# Editing a nanobody against the cytochrome subunit of sulfide dehydrogenase

The target is the cytochrome subunit of sulfide dehydrogenase from unclassified bacteria: MTGRVLLAAAAALAAAARPAPAADISYGEYLANECVACHPPDVTDGVIPPLWLLPRDYFVQALREYREGTRDNPVMRSVARSLGEEEIQALADYFEYLGEQKRKGGS

The starting nanobody, numbered sequentially along its chain, is: QVQLVESGGGLVQAGGSLRLSCAASGSFSSIVRMGWYRQAPGKERELVAAIQGTGTPRYYADSVKGRFTISRDNAKNTVYLQMNSLKPEDTAVYYCAARLPGSAGKYWGQGTQVTVSS

All structures and binding effects here are computational predictions, with no experimental measurement behind them.

## G102N

What happens when the binder's G102, in CDR3, becomes asparagine?

The variant scores below the starting design, which remains the working design. G102 makes a backbone-to-backbone hydrogen bond with the target's R81, while the variant cannot be placed reliably on the target. Glycine may allow a close approach or a backbone bend that a side chain hinders.

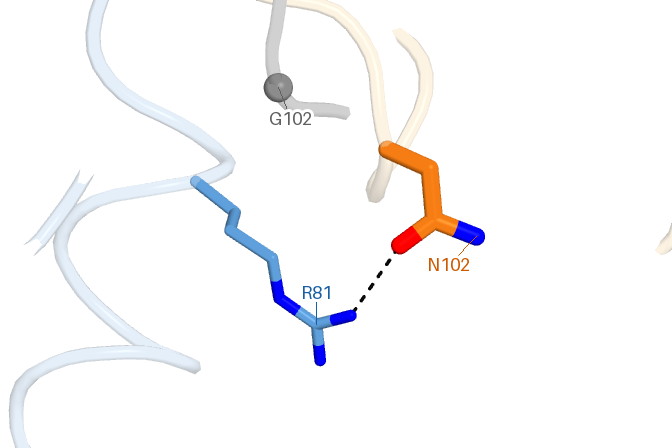
G102N is shown near the target's R81, with the old side chain in gray, the new one in orange and target residues in blue. The close-ups each come from a single predicted structure, whose polar contacts are dashed; the text counts only contacts that most of the models share.

## Y59R

Can arginine stand in for the binder's Y59 in CDR2?

The calculation strongly disfavors it. The tyrosine hydrogen-bonds to the target's S26 and lies against S26, Y27 and Y30, a helical patch with two aromatic rings. With arginine, the binding mode is uncertain. A flexible, charged chain is probably a poor replacement for a flat ring here.

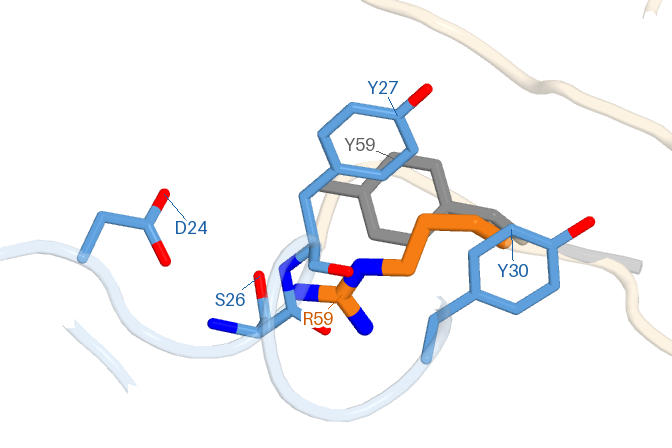
Y59R is overlaid on the earlier pose beside the target's D24, S26, Y27 and Y30.

## Y59D

How does the opposite charge fare, with Y59D in the binder?

Predicted binding is again much weaker, and no dependable pose emerges. Aspartate is short and costly to shield from water. Since both charges do poorly, the likelier problem is the loss of tyrosine's fit against the target's S26, Y27 and Y30.

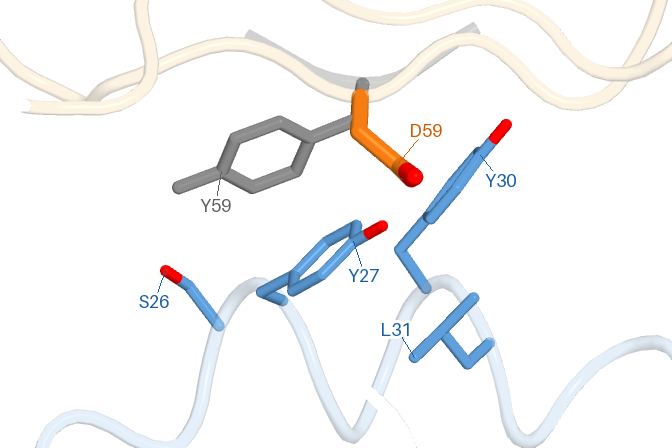
Y59D is overlaid on the earlier pose beside the target's S26, Y27, Y30 and L31.

## Q52K/Y59I/R99H

What comes of combining Q52K and Y59I in the binder's CDR2 with R99H in CDR3?

This variant ranks lower than the working design, and its placement is unresolved. Before the edits, Q52 grazes the target's Y30 and E34, while R99 rests against the target's G84, close to the like-charged R67. Losing Y59 is a plausible cause, but the three edits cannot be separated.

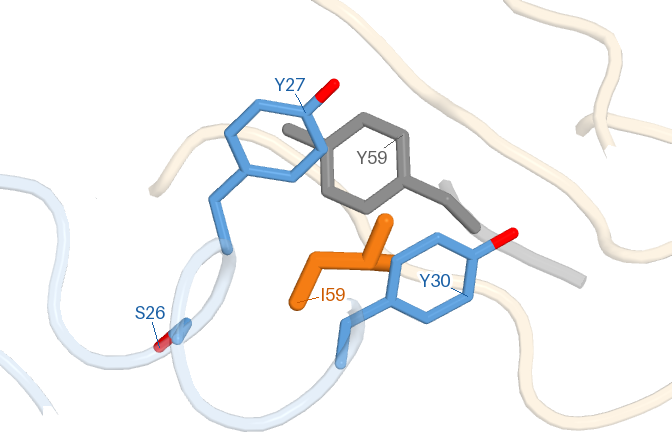
Y59I is shown with the target's S26, Y27 and Y30.

## A50V/R58W/Y59F

How does the binder's CDR2 respond to the more hydrophobic A50V/R58W/Y59F?

The predicted effect is negative, with no trustworthy pose. A50 and R58 originally only brush the target's Y30, and both are replaced by bulkier residues. Phenylalanine keeps the ring at 59 but lacks the hydroxyl for bonding to the target's S26. Crowding, the missing bond or both could be responsible.

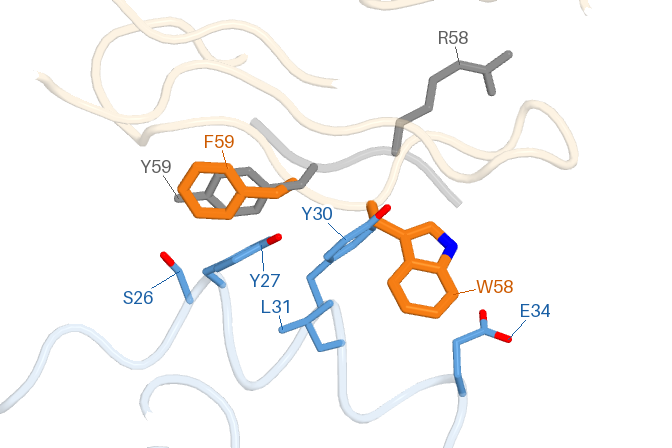
Y59F and R58W are overlaid on the earlier pose near the target's S26, Y27, Y30, L31 and E34.

## R33M/Q52R

What if the binder gives up an arginine in CDR1 and gains one in CDR2, through R33M/Q52R?

The pair is favored by the calculation and becomes the working design. Where Q52 makes only light contact, R52 forms a salt bridge with the target's E34, lies against Y30 and L31, and hydrogen-bonds to both the side chain and backbone of S82. The binder's R99 also gains a bond to that backbone.

M33 merely skims the target's Y27 and E87, giving up R33's salt bridge with E87 and its bond to the S82 backbone. The contacts point to R52 as the helpful edit, though it is not tested alone.

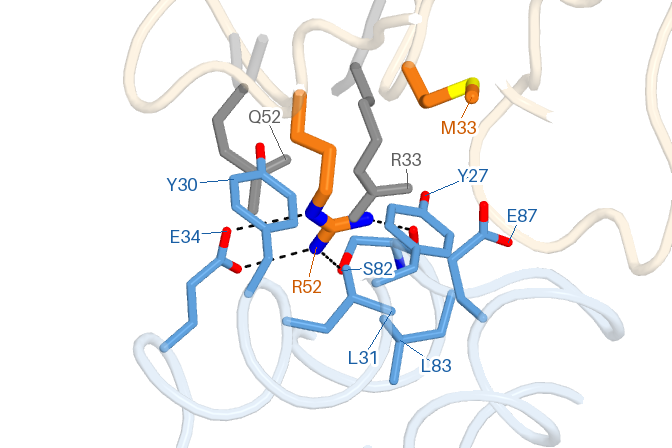
Q52R and R33M are shown among the target's Y27, Y30, L31, E34, S82, L83 and E87.

## T56G/R58K/R99Q

Where does the binder end up with T56G and R58K in CDR2 and R99Q in CDR3?

It scores above the working design, and all three edits are carried forward. Position 56 has no lasting target contact before or after, and 58 stays at the edge of the target's Y30. Q99 sits only loosely by the target's S82, G84 and E87, surrendering R99's hydrogen bond to S82, its fit against L83 and G84, and its salt bridge with E87. The binder's R52 also loses its hold on L31 and S82. These contacts do not explain the gain.

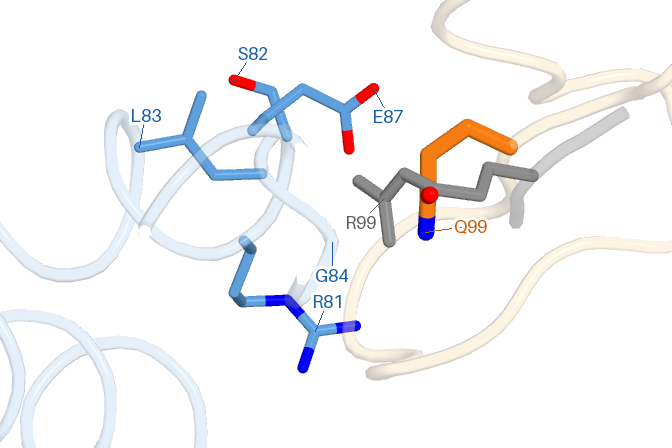
R99Q is shown with the target's R81, S82, L83, G84 and E87.

## P101K

What does lysine do in place of the binder's P101 in CDR3?

Predicted binding is far weaker, so the edit is dropped. Proline has only slight contact with the target's R81, and lysine just as little with S82, but the neighbors rearrange. The binder's G102 and A104 lose their backbone bonds to the target's R81 and E85, and V32 comes away from S82. New contacts from the binder's Q99, G102 and S103 evidently do not compensate. Proline's rigidity probably helps shape the loop.

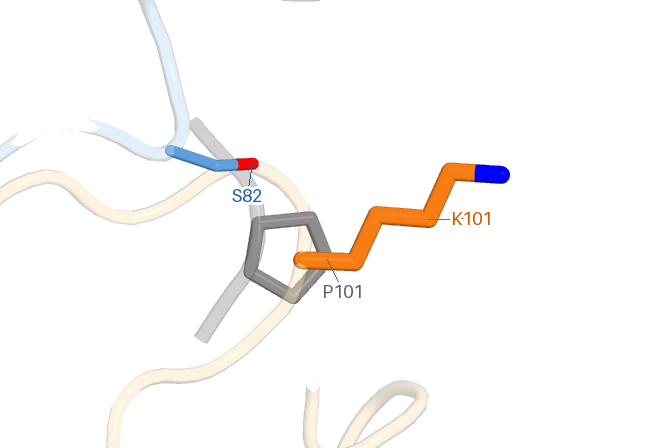
P101K is shown by the target's S82, with the old binder overlaid on the new pose.

## V32Y/Q99S

How does V32Y in the binder's CDR1 combine with Q99S in CDR3?

The variant ranks far lower than the working design. Y32 still rests against the target's S82, as valine does, but the shorter S99 keeps none of glutamine's light contacts. The binder's G102 also loses its backbone bond to the target's R81. Either edit could be unsettling CDR3.

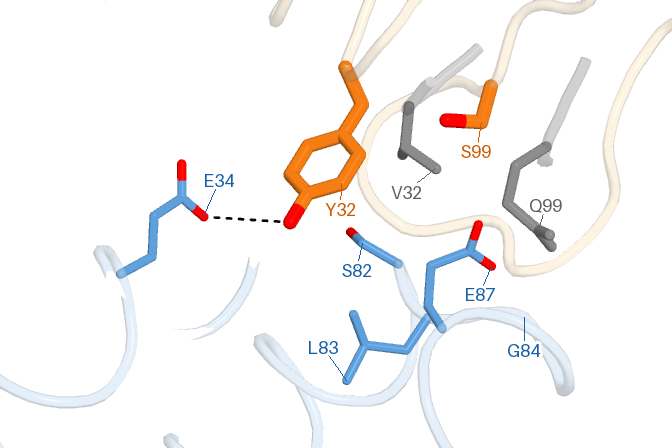
Q99S and V32Y are shown with the target's E34, S82, L83, G84 and E87.

## R52A/G102F/S103N

What follows from R52A in the binder's CDR2 together with G102F and S103N in CDR3?

The predicted effect is strongly negative, and the complex has no reliable arrangement. Alanine removes the long side chain that meets the target's E34, while phenylalanine adds bulk where G102 bonds to the target's R81. S103 originally has only faint contact with the target's R67, L83 and G84. The first two edits are plausible culprits, but neither is isolated.

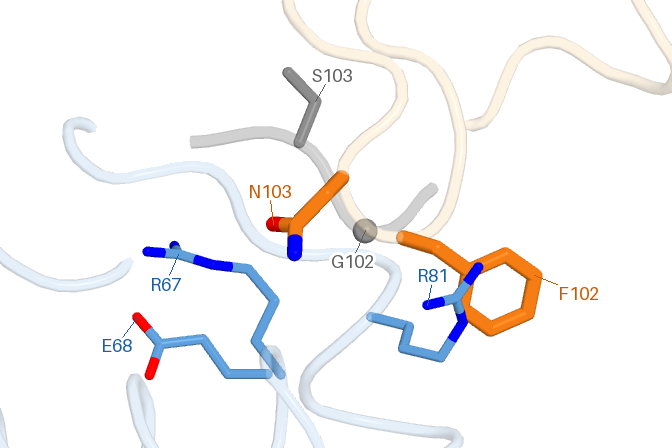
G102F and S103N are overlaid on the earlier pose near the target's R67, E68 and R81.

## P57I/G102L

What is the effect of P57I in the binder's CDR2 plus G102L in CDR3?

The pair scores far below the working design and leaves the pose in doubt. Both original residues hydrogen-bond through their backbones, P57 to the target's Y30 and G102 to R81. Replacing proline or glycine changes the shapes a loop prefers, which may put such bonds out of reach. Every variant that replaces G102 loses ground, though only G102N tests the position alone.

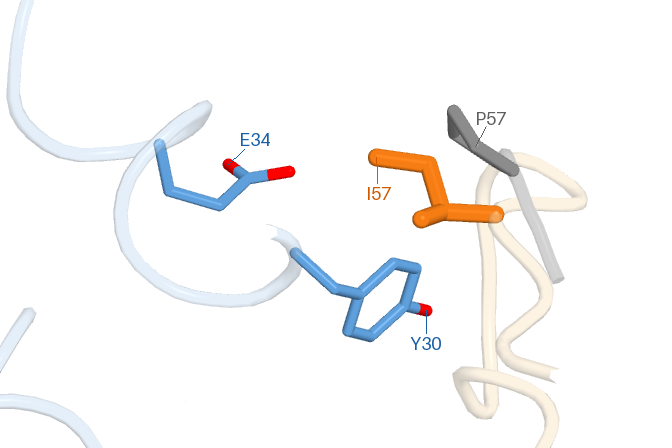
P57I is overlaid on the earlier pose beside the target's Y30 and E34.

## M33R

What happens when the binder's position 33 in CDR1 returns to arginine?

Predicted binding is stronger, and this variant becomes the working design. Methionine only grazes the target's Y27, Y30 and L31, whereas arginine restores the salt bridge with E87 and the hydrogen bond to the S82 backbone. The binder's Q99 also gains a bond to the backbone of the target's G84.

This single edit suggests that the site suits a positively charged hydrogen-bond donor. It also hints that the earlier pair gained in spite of R33M, although the surrounding sequence has since changed.

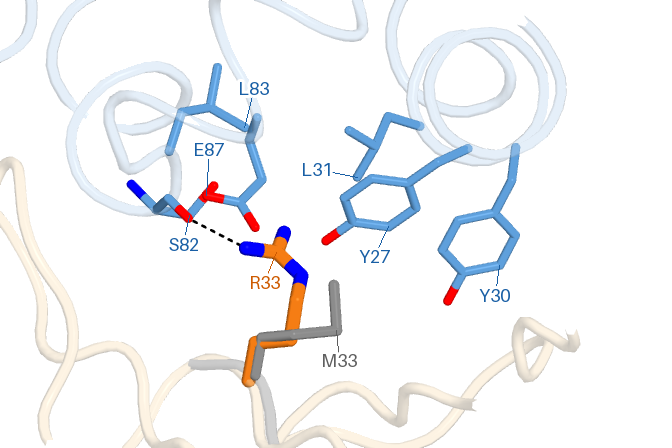
M33R is shown among the target's Y27, Y30, L31, S82, L83 and E87.

## V32H

How does histidine fare in place of the binder's neighboring V32?

It is heavily disfavored by the calculation. Valine sits snugly against the target's S82, while histidine only brushes S82 and E34. The binder's R33, Y59 and Q99 lose their hydrogen bonds to the target's S82, S26 and G84, respectively, despite new contacts from P57, Q99 and G102. Taken with the V32Y variant, this suggests that a ring fits less well than compact valine.

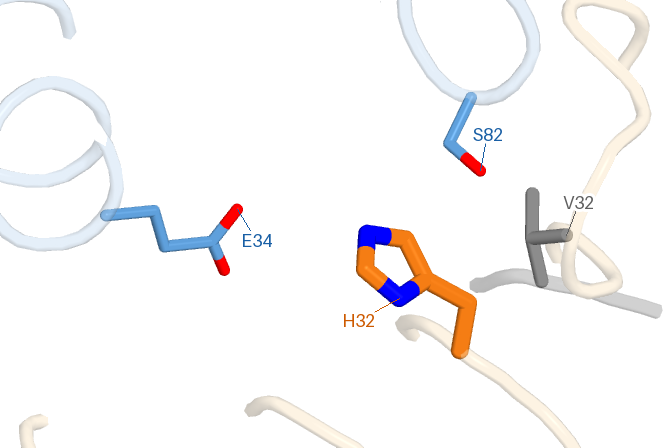
V32H is shown with the target's E34 and S82.

## R33G/Y59S/L100A

What happens when three binder side chains shrink, one in each CDR, with R33G/Y59S/L100A?

The variant ranks much lower, and no convincing pose is found. It removes R33's salt bridge with the target's E87 and Y59's ring from beside Y27 and Y30. L100 has only marginal contact with the target's R81. The earlier single edits at 33 and 59 make those losses likely contributors, while the role of L100A stays unknown.

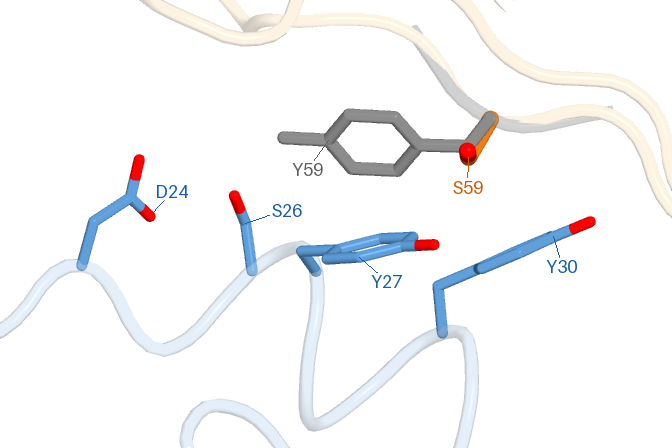
Y59S is overlaid on the earlier pose beside the target's D24, S26, Y27 and Y30.

## Y59V/S103R

How does the binder do with Y59V in CDR2 and S103R in CDR3?

Predicted binding is much weaker. V59 still lies against the target's S26, Y27 and Y30, but makes no hydrogen bond to S26. R103 bonds through its backbone to the target's R81, while the binder's G102 switches from R81 to S82. The binder's V32 leaves S82, Q99 trades its bond to G84 for one to S82, and R52 gains a backbone bond to Y30. The interface seems to shift, and either edit could be the cause.

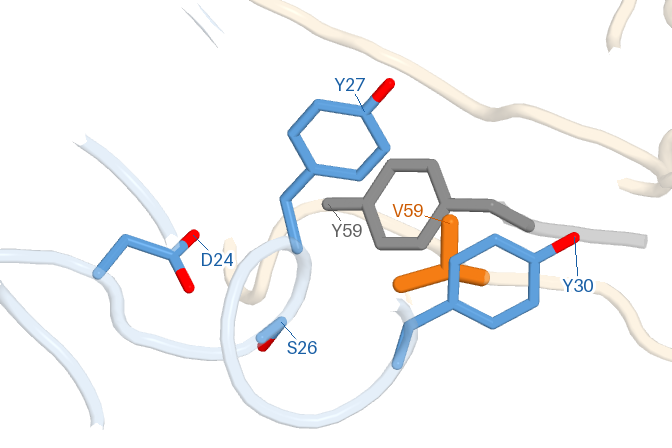
Y59V is shown with the target's D24, S26, Y27 and Y30.

## S103D

What does aspartate do on its own at the binder's S103 in CDR3?

The predicted effect is large and negative. Serine lightly contacts the target's R67, L83 and G84, whereas D103 forms a backbone bond with R81, with no salt bridge. The binder's R33, R52 and P57 gain contacts around the target's Y30 and L31, but V32 leaves S82, and Y59 and Q99 lose their bonds to S26 and G84. Since the arginine variant also does poorly, a small, neutral residue may suit this position best.

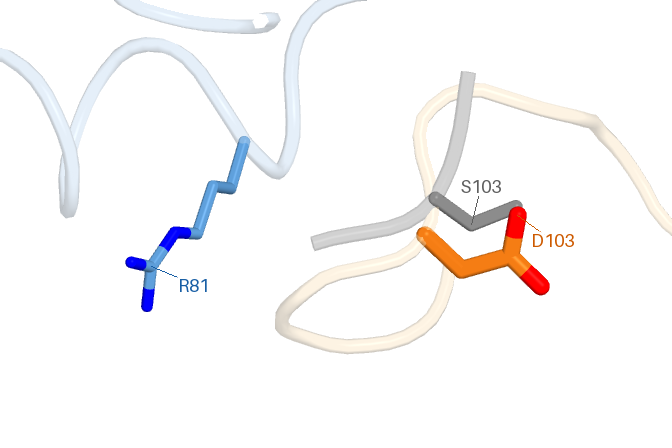
S103D is shown by the target's R81, with the old binder overlaid on the new pose.

## K58T

What changes when the binder's K58 in CDR2 becomes threonine?

The variant scores about level with the working design, which keeps its lysine. Both side chains only skim the target's Y30, so neither length nor positive charge appears to matter much here.

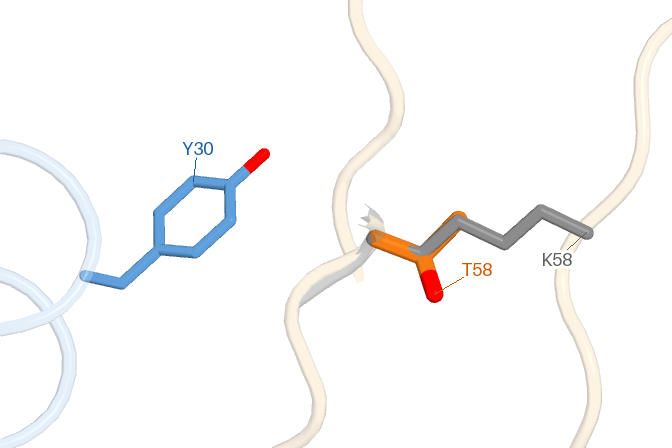
K58T is shown beside the target's Y30.

## Q52R/T56G/R58K/R99Q

Which design comes out best overall?

It is the working design reached with M33R, which differs from the start by Q52R/T56G/R58K/R99Q. Its predicted binding is far stronger than the starting design's, and its interface is modelled with confidence.

Its sequence is: QVQLVESGGGLVQAGGSLRLSCAASGSFSSIVRMGWYRQAPGKERELVAAIRGTGGPKYYADSVKGRFTISRDNAKNTVYLQMNSLKPEDTAVYYCAAQLPGSAGKYWGQGTQVTVSS

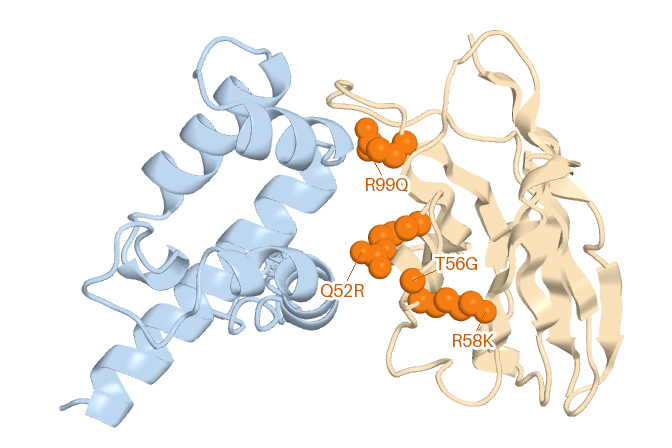
The final complex shows the target in pale blue, the binder in pale orange and the side chains that differ from the start as orange spheres.

## What does this target want from a binder?

The predictions favor positive side chains facing the target's glutamates: the binder's R33 at E87, R52 at E34, and K106 at E86 and E87. R33 has the most direct support, from a single edit. Q99 is neutral and bonds to the backbone of the target's G84, though its own contribution is not isolated.

At the target's S26, Y27 and Y30, they favor tyrosine at binder position 59, supplying both a ring and a hydrogen bond. Compact V32 suits the target's S82. In the binder's framework, Y37 bonds to the target's E86 and L47 lies against Y27, but neither is varied.

Loop shape also appears to matter. The binder's P57, G102 and A104 make backbone bonds to the target's Y30, R81 and E85, with P101 and S103 probably helping to position CDR3. Binder position 58 accepts lysine or threonine about equally.

The calculations argue against replacing the binder's Y59, putting a ring at 32, adding a side chain at 102, or introducing charge at 101 or 103. New contacts alone are a poor guide, since several variants gain hydrogen bonds yet rank far lower as established contacts slip.